User: A lysine on one helix of this Bacillus thioredoxin family protein offers a binder both a greasy stem and a charged tip. How does the starting minibinder, 86 residues long, meet the site around it?

Target: MVVEEWQEIRTGDIMKHKELALFLFTPICGTCKLAEKMLTVIQELLPDFPIKKVNLNYTPELASEWEIQSVPCLLLFKHGVLIKKIFAFQSVDYLYKEIKYLCSTEE

Starting binder: GVSRSMADILRRFRRIGGDEVEQVVSLYDFVEDAARRGEISRRVRRRLLRKIREALEIAAVIIMPRLSREQRDEVIRLARELAANQ

This is the structural model for those sequences.
Amino acid sequence: MVVEEWQEIRTGDIMKHKELALFLFTPICGTCKLAEKMLTVIQELLPDFPIKKVNLNYTPELASEWEIQSVPCLLLFKHGVLIKKIFAFQSVDYLYKEIKYLCSTEE
Amino acid sequence: GVSRSMADILRRFRRIGGDEVEQVVSLYDFVEDAARRGEISRRVRRRLLRKIREALEIAAVIIMPRLSREQRDEVIRLARELAANQ
Repeated sequence: MVVEEWQEIRTGDIMKHKELALFLFTPICGTCKLAEKMLTVIQELLPDFPIKKVNLNYTPELASEWEIQSVPCLLLFKHGVLIKKIFAFQSVDYLYKEIKYLCSTEE
Repeated sequence: GVSRSMADILRRFRRIGGDEVEQVVSLYDFVEDAARRGEISRRVRRRLLRKIREALEIAAVIIMPRLSREQRDEVIRLARELAANQ
């Protein structure tokens, strides 16, 4: 299973998902490649949860808009609202728990 | 054998160290726990273990520049064992 790449991000794309994770990366980034493998495993266990990846080199305005300090970065959205930014991919258990918590909140 | 299992190879990588190796260990533990609880099938477990192998290869590349010559030789040996352990 492969994390789908979005080439452009529009407000409507984010808004149409109840919950969404955006993975921000750059092509020459070893830690990003490792982070993507972790997310691929999570996607296998949560096949209905949308995880998308975005090449920050092609969308530099997002770094300013969402105050992205570094890559890899995972952005968690609920109802189009940015809930959490994760820069330290500590463990798969941590990432999985954060995603499950996002999905379990009613609002 | 047991000495060439994924778990044994990961323990040996873990002794070398690195945050990236610990991330892969967490991934392995997560998948094995899910399998133990019956949350994933044997087929899915095998697929995920292949992805963990790929992750370990990536982690090895990341940590390699920070290692001593002796540690680099050990990583190379472990990578060969990992490749043989399909």

Model: All structures and effects on binding here are computed, not measured. That lysine, the target's Lys37, forms a salt bridge with the binder's Glu54 and lies against its Ala55 and Ile58, all on helix 3. From the same helix, Arg47 pairs with target Glu44. Binder helix 2 lays Leu27 and Phe30 across a hydrophobic patch formed by target Val41, Leu45, Val92 and Tyr96.

User: What happens in the first round, with L27A, L48E and A55L in the binder?

Model: They are expected to reduce affinity greatly. The variant has no reliable docked structure, so only the old contacts guide us: Leu27 rests on target Val41 and Val92, Leu48 on target Val41 and Glu44, and Ala55 on target Lys37. Alanine probably leaves a hollow, glutamate faces a like charge, and leucine may crowd the lysine.

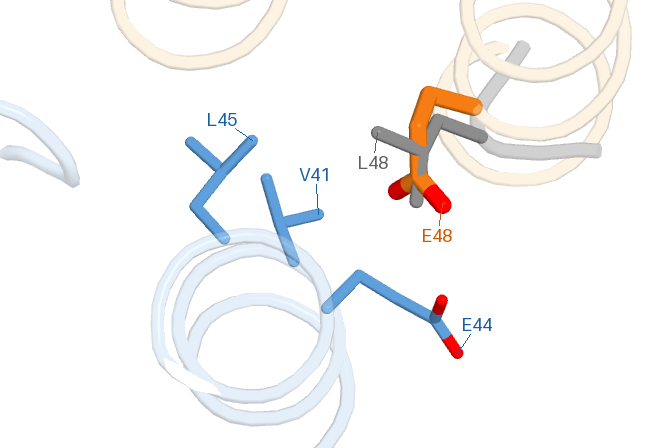
L48E near target Val41, Glu44 and Leu45, with the old side chain gray, the new one orange and target residues blue. Each close-up shows one of several predicted models, with close polar atoms joined by dashes; the text follows the consensus of the predictions, so the two can differ.

User: What about E20R with A55P?

Model: A large drop in affinity is expected, and the binding geometry is uncertain. Arginine reverses the charge of a helix 2 residue that touches target Leu34. Proline, lacking a backbone hydrogen bond donor, may distort helix 3 beside target Lys37.

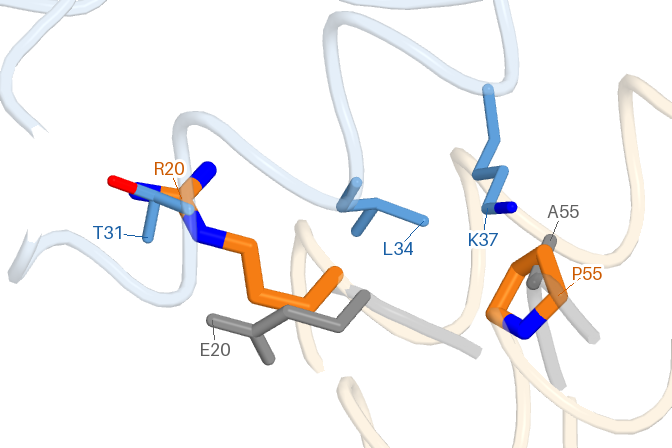
E20R and A55P with target Thr31, Leu34 and Lys37.

User: And A55E with I58D?

Model: This pair is expected to reduce affinity sharply, with no dependable placement on the target. Ile58 normally covers target Lys33, Leu34 and Lys37. Acids might seem natural partners for lysines, but burying a charge against their hydrocarbon stems can be costly.

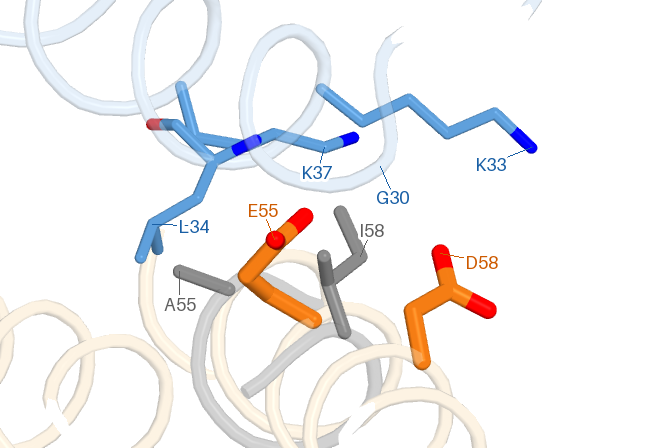
I58D and A55E with target Gly30, Lys33, Leu34 and Lys37.

User: How do E20W, F30Y and E54D fare?

Model: Predicted affinity falls steeply, and no clear complex emerges. Tryptophan adds bulk near target Leu34, tyrosine brings a hydroxyl toward target Leu45, Val92 and Tyr96, and aspartate shortens the reach to target Lys37. Any of these could contribute.

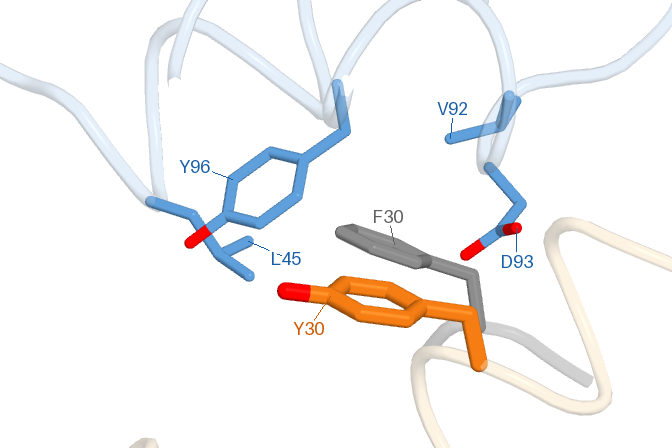
F30Y, laid onto the earlier design's pose, with target Leu45, Val92, Asp93 and Tyr96.

User: What do V24W and A55Y do?

Model: They are expected to reduce affinity severely. Val24, on helix 2, only grazes target Leu34, while Ala55 meets target Lys37 with just a methyl group. The variant cannot be placed with confidence, but large rings here may hold the helices off the target.

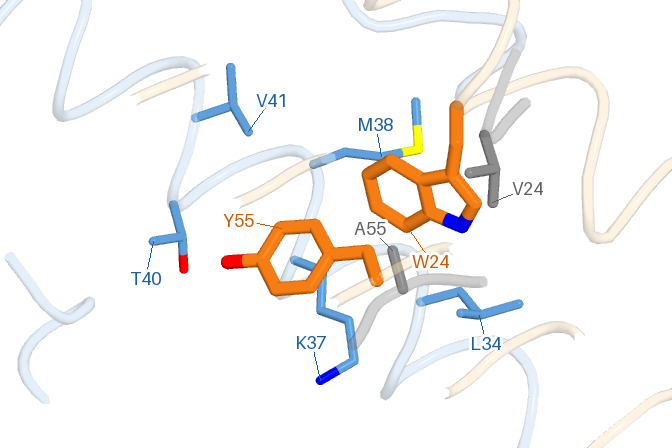
V24W and A55Y with target Leu34, Lys37, Met38 and Val41.

User: Suppose the substitutions are Q23T and I58D?

Model: Expected affinity is about unchanged, and the start remains the best design so far. On helix 2, Thr23 still touches target Leu34 and Met38 but loses glutamine's hydrogen bond to the target's Phe89 backbone. Asp58 trades isoleucine's packing for a salt bridge to target Lys37, while binder Glu54 loses its own. Since I58D is tolerated here, A55E looks the likelier cause of the earlier loss.

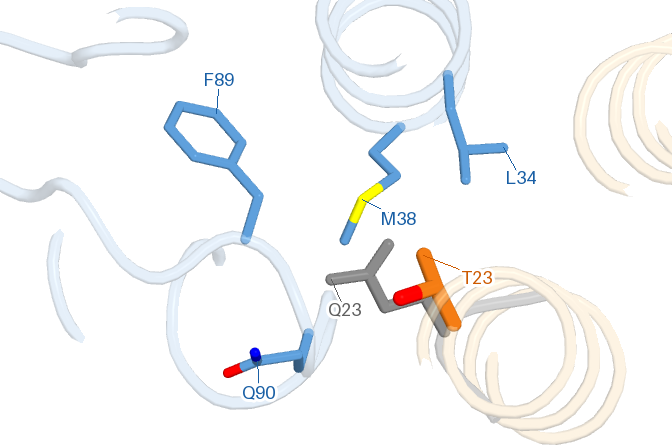
Q23T with target Leu34, Met38, Phe89 and Gln90.

User: What comes of Y28F and R53A?

Model: They are expected to enhance affinity, and both carry forward. Neither position, on helices 2 and 3 respectively, touches the target consistently before or after. Binder Leu27 gains contact with target Met38, perhaps through a small shift in fit, but the contacts give no direct explanation.

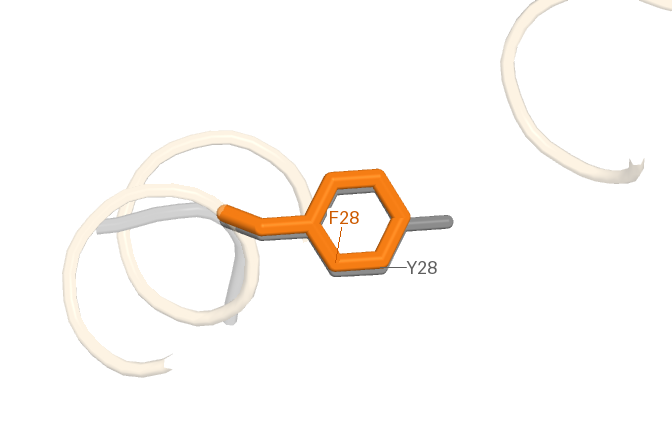
Y28F, with no target residue close enough to draw.

User: On that design, what about Q23F and L27Q?

Model: Affinity is expected to fall a long way, and the bound arrangement is unresolved. Phenylalanine cannot reproduce Gln23's hydrogen bond to the target's Phe89 backbone. Gln27 would put a polar amide where leucine nestles among target Met38, Val41 and Val92.

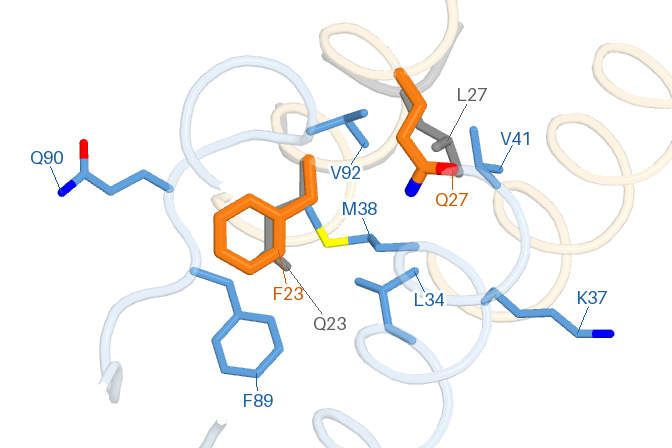
Q23F and L27Q with target Leu34, Met38, Val41, Phe89 and Val92.

User: And Q23W, I58W and I62S?

Model: Together they are expected to reduce affinity greatly, leaving no trustworthy structure of the complex. Both tryptophans replace residues touching target Leu34 and may overfill that region. Serine removes most of the helix 3 side chain that covers target Gly30 and Thr31.

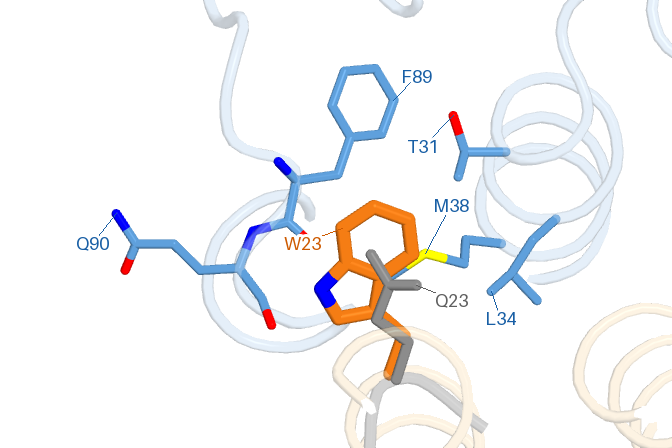
Q23W with target Leu34, Met38, Phe89 and Gln90.

User: How does a round with S5A, K51Y and V61E turn out?

Model: It is expected to enhance affinity, and all three join the best design so far. On helix 3, Tyr51 keeps lysine's contact with target Thr40 and adds a hydrogen bond to the target's Met1 backbone. Binder Gln23 switches its backbone partner from target Phe89 to Gln90. Positions 5 and 61 make no lasting contact, so the tyrosine is a plausible contributor, though its effect is not isolated.

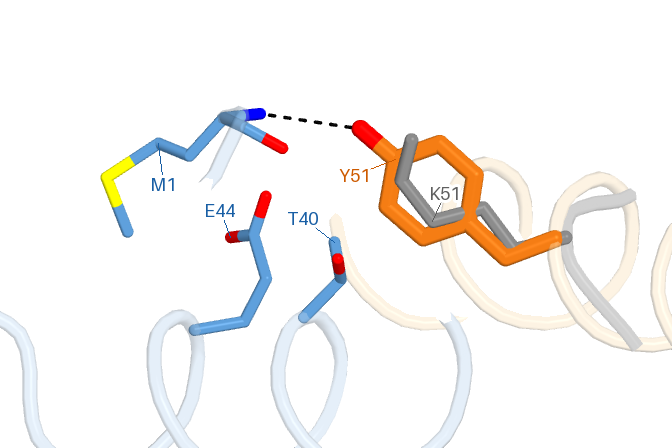
K51Y with target Met1, Thr40 and Glu44.

User: What about D19E and I52V?

Model: Affinity is expected to rise, so both are kept. These conservative substitutions on helices 2 and 3 have no steady hold on the target in either form. Binder Tyr51 now also reaches target Val41, possibly because its smaller neighbor lets the helix settle differently.

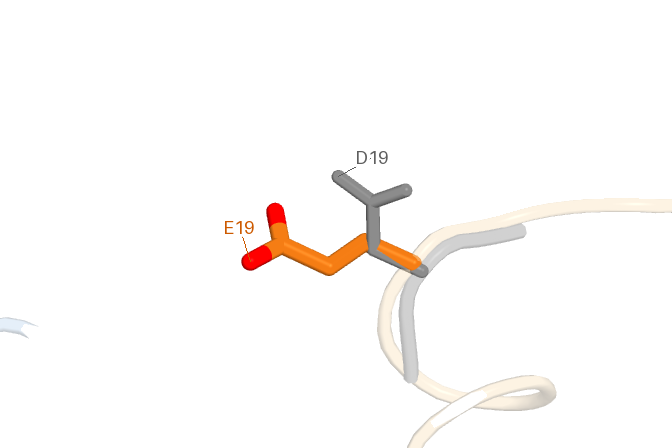
D19E, with no target residue near enough to show.

User: What follows from A55T and I58F?

Model: They are expected to reduce affinity sharply. Thr55 still meets target Lys37, and Phe58 keeps target Lys33 and Lys37 but loses Leu34. The hydrogen bonds from binder Gln23 and Tyr51 to the target backbone also disappear, suggesting that the added bulk shifts the binder.

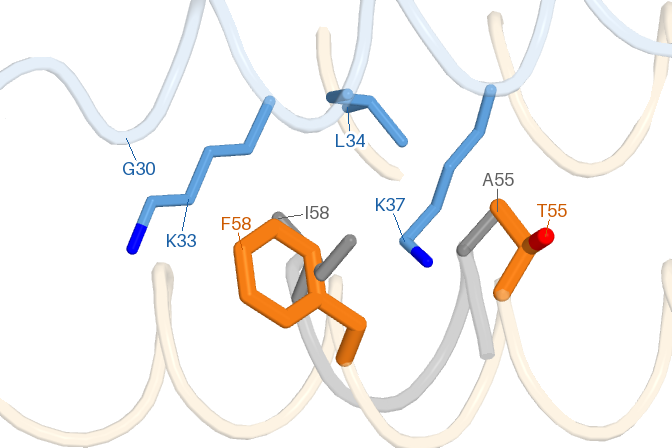
I58F and A55T with target Gly30, Lys33, Leu34 and Lys37.

User: And from E20L, R47Q and I62K?

Model: A large loss of affinity is predicted. Leu20 adds contact with target Thr31, but Gln47 gives up the salt bridge to target Glu44, and Lys62 retains target Gly30 while losing Thr31. Binder Gln23 and Tyr51 again lose their hydrogen bonds. The new contacts apparently cannot compensate.

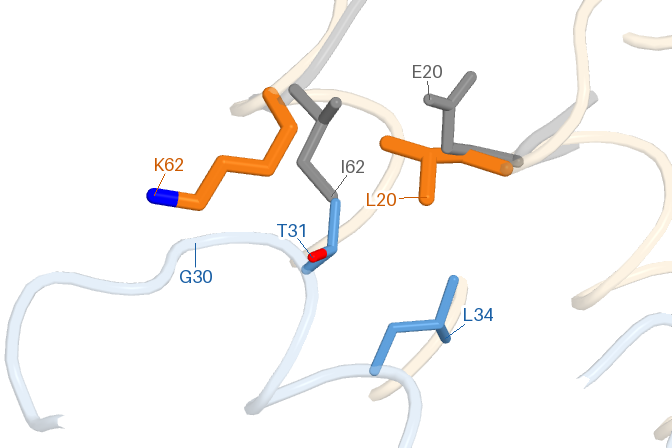
I62K and E20L with target Gly30, Thr31 and Leu34.

User: How do I40M and A55I compare with the best design so far?

Model: They are expected to reduce affinity greatly. In a binder loop, Ile40 rests against target Leu45, which methionine only brushes. Ile55 touches target Leu34 as well as Lys37, and binder Tyr51 gains a hydrogen bond to target Glu44. The contacts alone hardly explain so large a loss, though crowding at position 55 might.

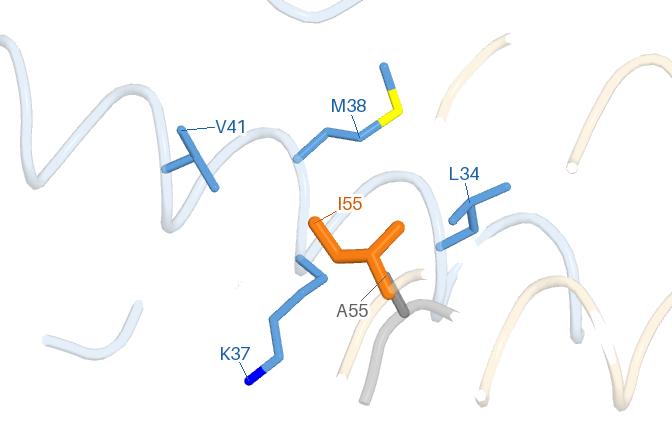
A55I with target Leu34, Lys37, Met38 and Val41.

User: What if Q23R accompanies A55T?

Model: Expected affinity drops steeply. Arg23 touches target Leu34 and bonds to the target backbone at Phe89 instead of Gln90. Thr55 adds target Leu34, while binder Glu54 stops packing against target Lys37. Threonine may disturb the fit around that lysine, but arginine could share the blame.

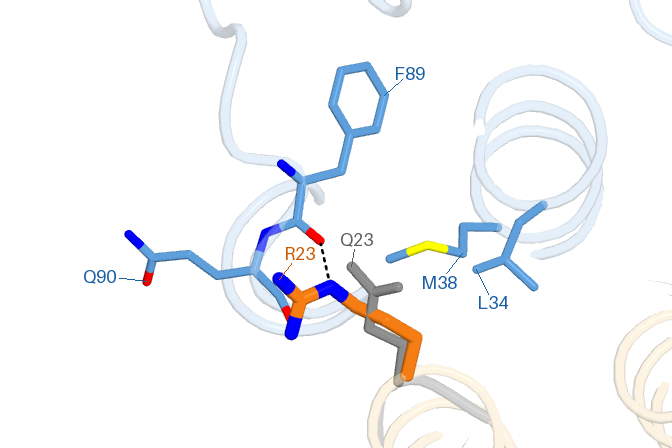
Q23R with target Leu34, Met38, Phe89 and Gln90.

User: What is the effect of L27Q, F30Y and E54I?

Model: They are expected to reduce affinity severely, and the binder's position becomes uncertain. The first two add polar groups to the side chains covering the hydrophobic patch around target Val41 and Val92. Isoleucine cannot keep Glu54's salt bridge to target Lys37.

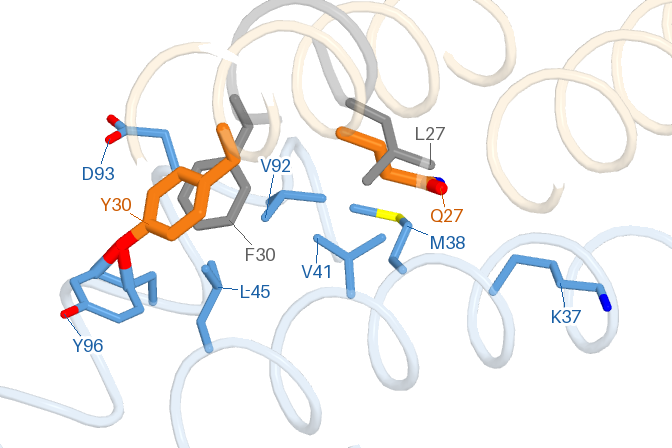
F30Y and L27Q with target Met38, Val41, Leu45, Val92 and Tyr96.

User: And V31E with I58W?

Model: Much weaker binding is predicted, with no reliable docking. Val31, on helix 2, lies just within reach of target Val41, so glutamate would bring charge to a greasy edge. Tryptophan may be too broad for isoleucine's place among target Lys33, Leu34 and Lys37.

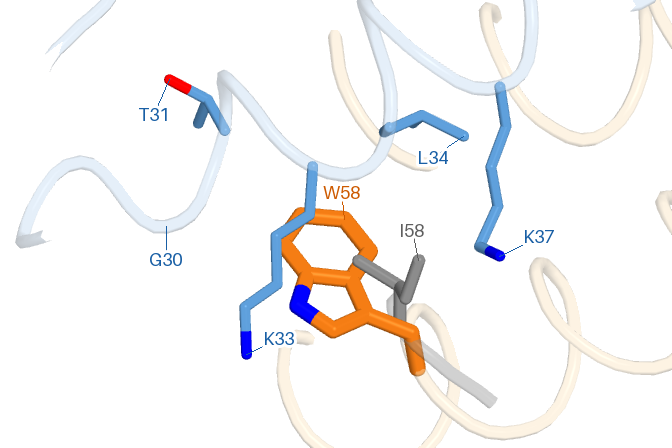
I58W with target Gly30, Thr31, Lys33, Leu34 and Lys37.

User: How about L27E, E54D and I62V?

Model: This round is expected to reduce affinity greatly. Glu27 loses target Val41 and reaches Lys37, yet stays against the target's Met38 and Val92, probably a poor setting for a charge. Asp54 preserves the salt bridge to target Lys37 without the packing, and the shorter Val62 loses target Thr31.

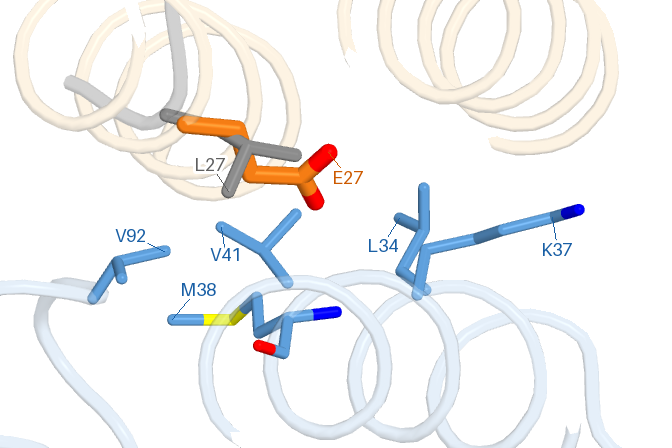
L27E with target Lys37, Met38, Val41 and Val92.

User: What do L27V and F30Q give?

Model: They are expected to reduce affinity, though less drastically. Val27 keeps target Met38 and Val92 but loses Val41. Gln30 keeps target Val41, Leu45 and Val92 but loses Asp93 and Tyr96. The smaller side chains seem to cover the patch less fully.

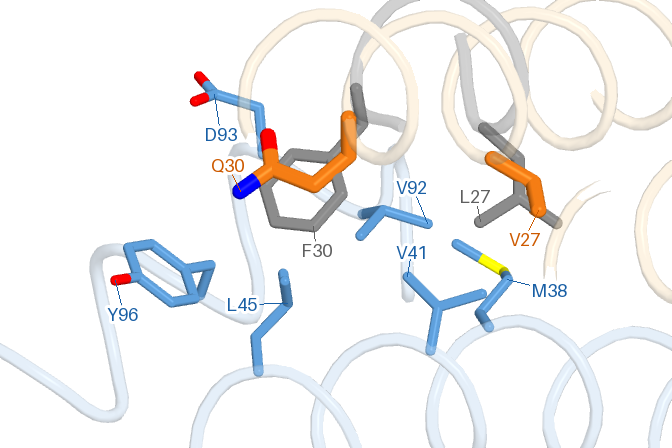
F30Q and L27V with target Met38, Val41, Leu45, Val92 and Tyr96.

User: Which design is best overall?

Model: The one carrying S5A, D19E, Y28F, K51Y, I52V, R53A and V61E. Its interface is confidently modelled, and its expected affinity is far above that of the start.

Final binder: GVSRAMADILRRFRRIGGEEVEQVVSLFDFVEDAARRGEISRRVRRRLLRYVAEALEIAAEIIMPRLSREQRDEVIRLARELAANQ

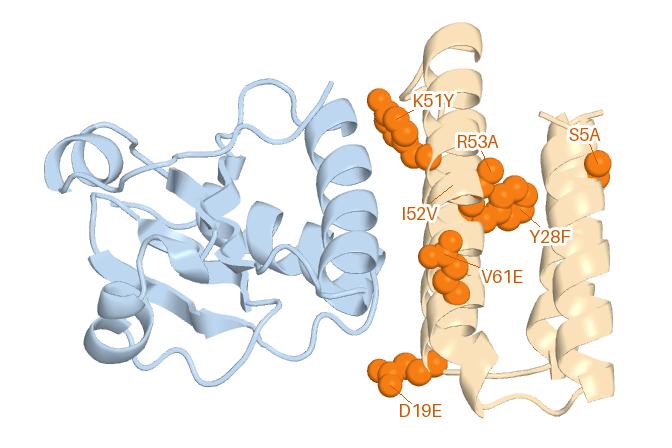
The whole final complex, with the target pale blue, the binder pale orange and side chains that differ from the start as orange spheres.

User: So what does this target want from a binder?

Model: The substitutions come in groups, so preferences at single positions are inferences. The predictions favor leucine at binder position 27 and phenylalanine at 30, supported by Ile40 and Leu48, over the target's hydrophobic Met38, Val41, Leu45, Val92 and Tyr96. Along the target helix from Gly30 to Lys37, they favor the binder's small Ala55 and aliphatic Ile58 and Ile62.

Around that core, they favor the binder's Arg47 and Glu54 as charged partners for target Glu44 and Lys37, and its Gln23 and Tyr51 for hydrogen bonds to the target backbone.

They disfavor shorter or more polar side chains at binder positions 27 and 30, aromatic rings at 58, and anything larger than alanine at 55. Positions outside the interface deserve attention too, since every retained substitution except K51Y lacks a steady contact with the target.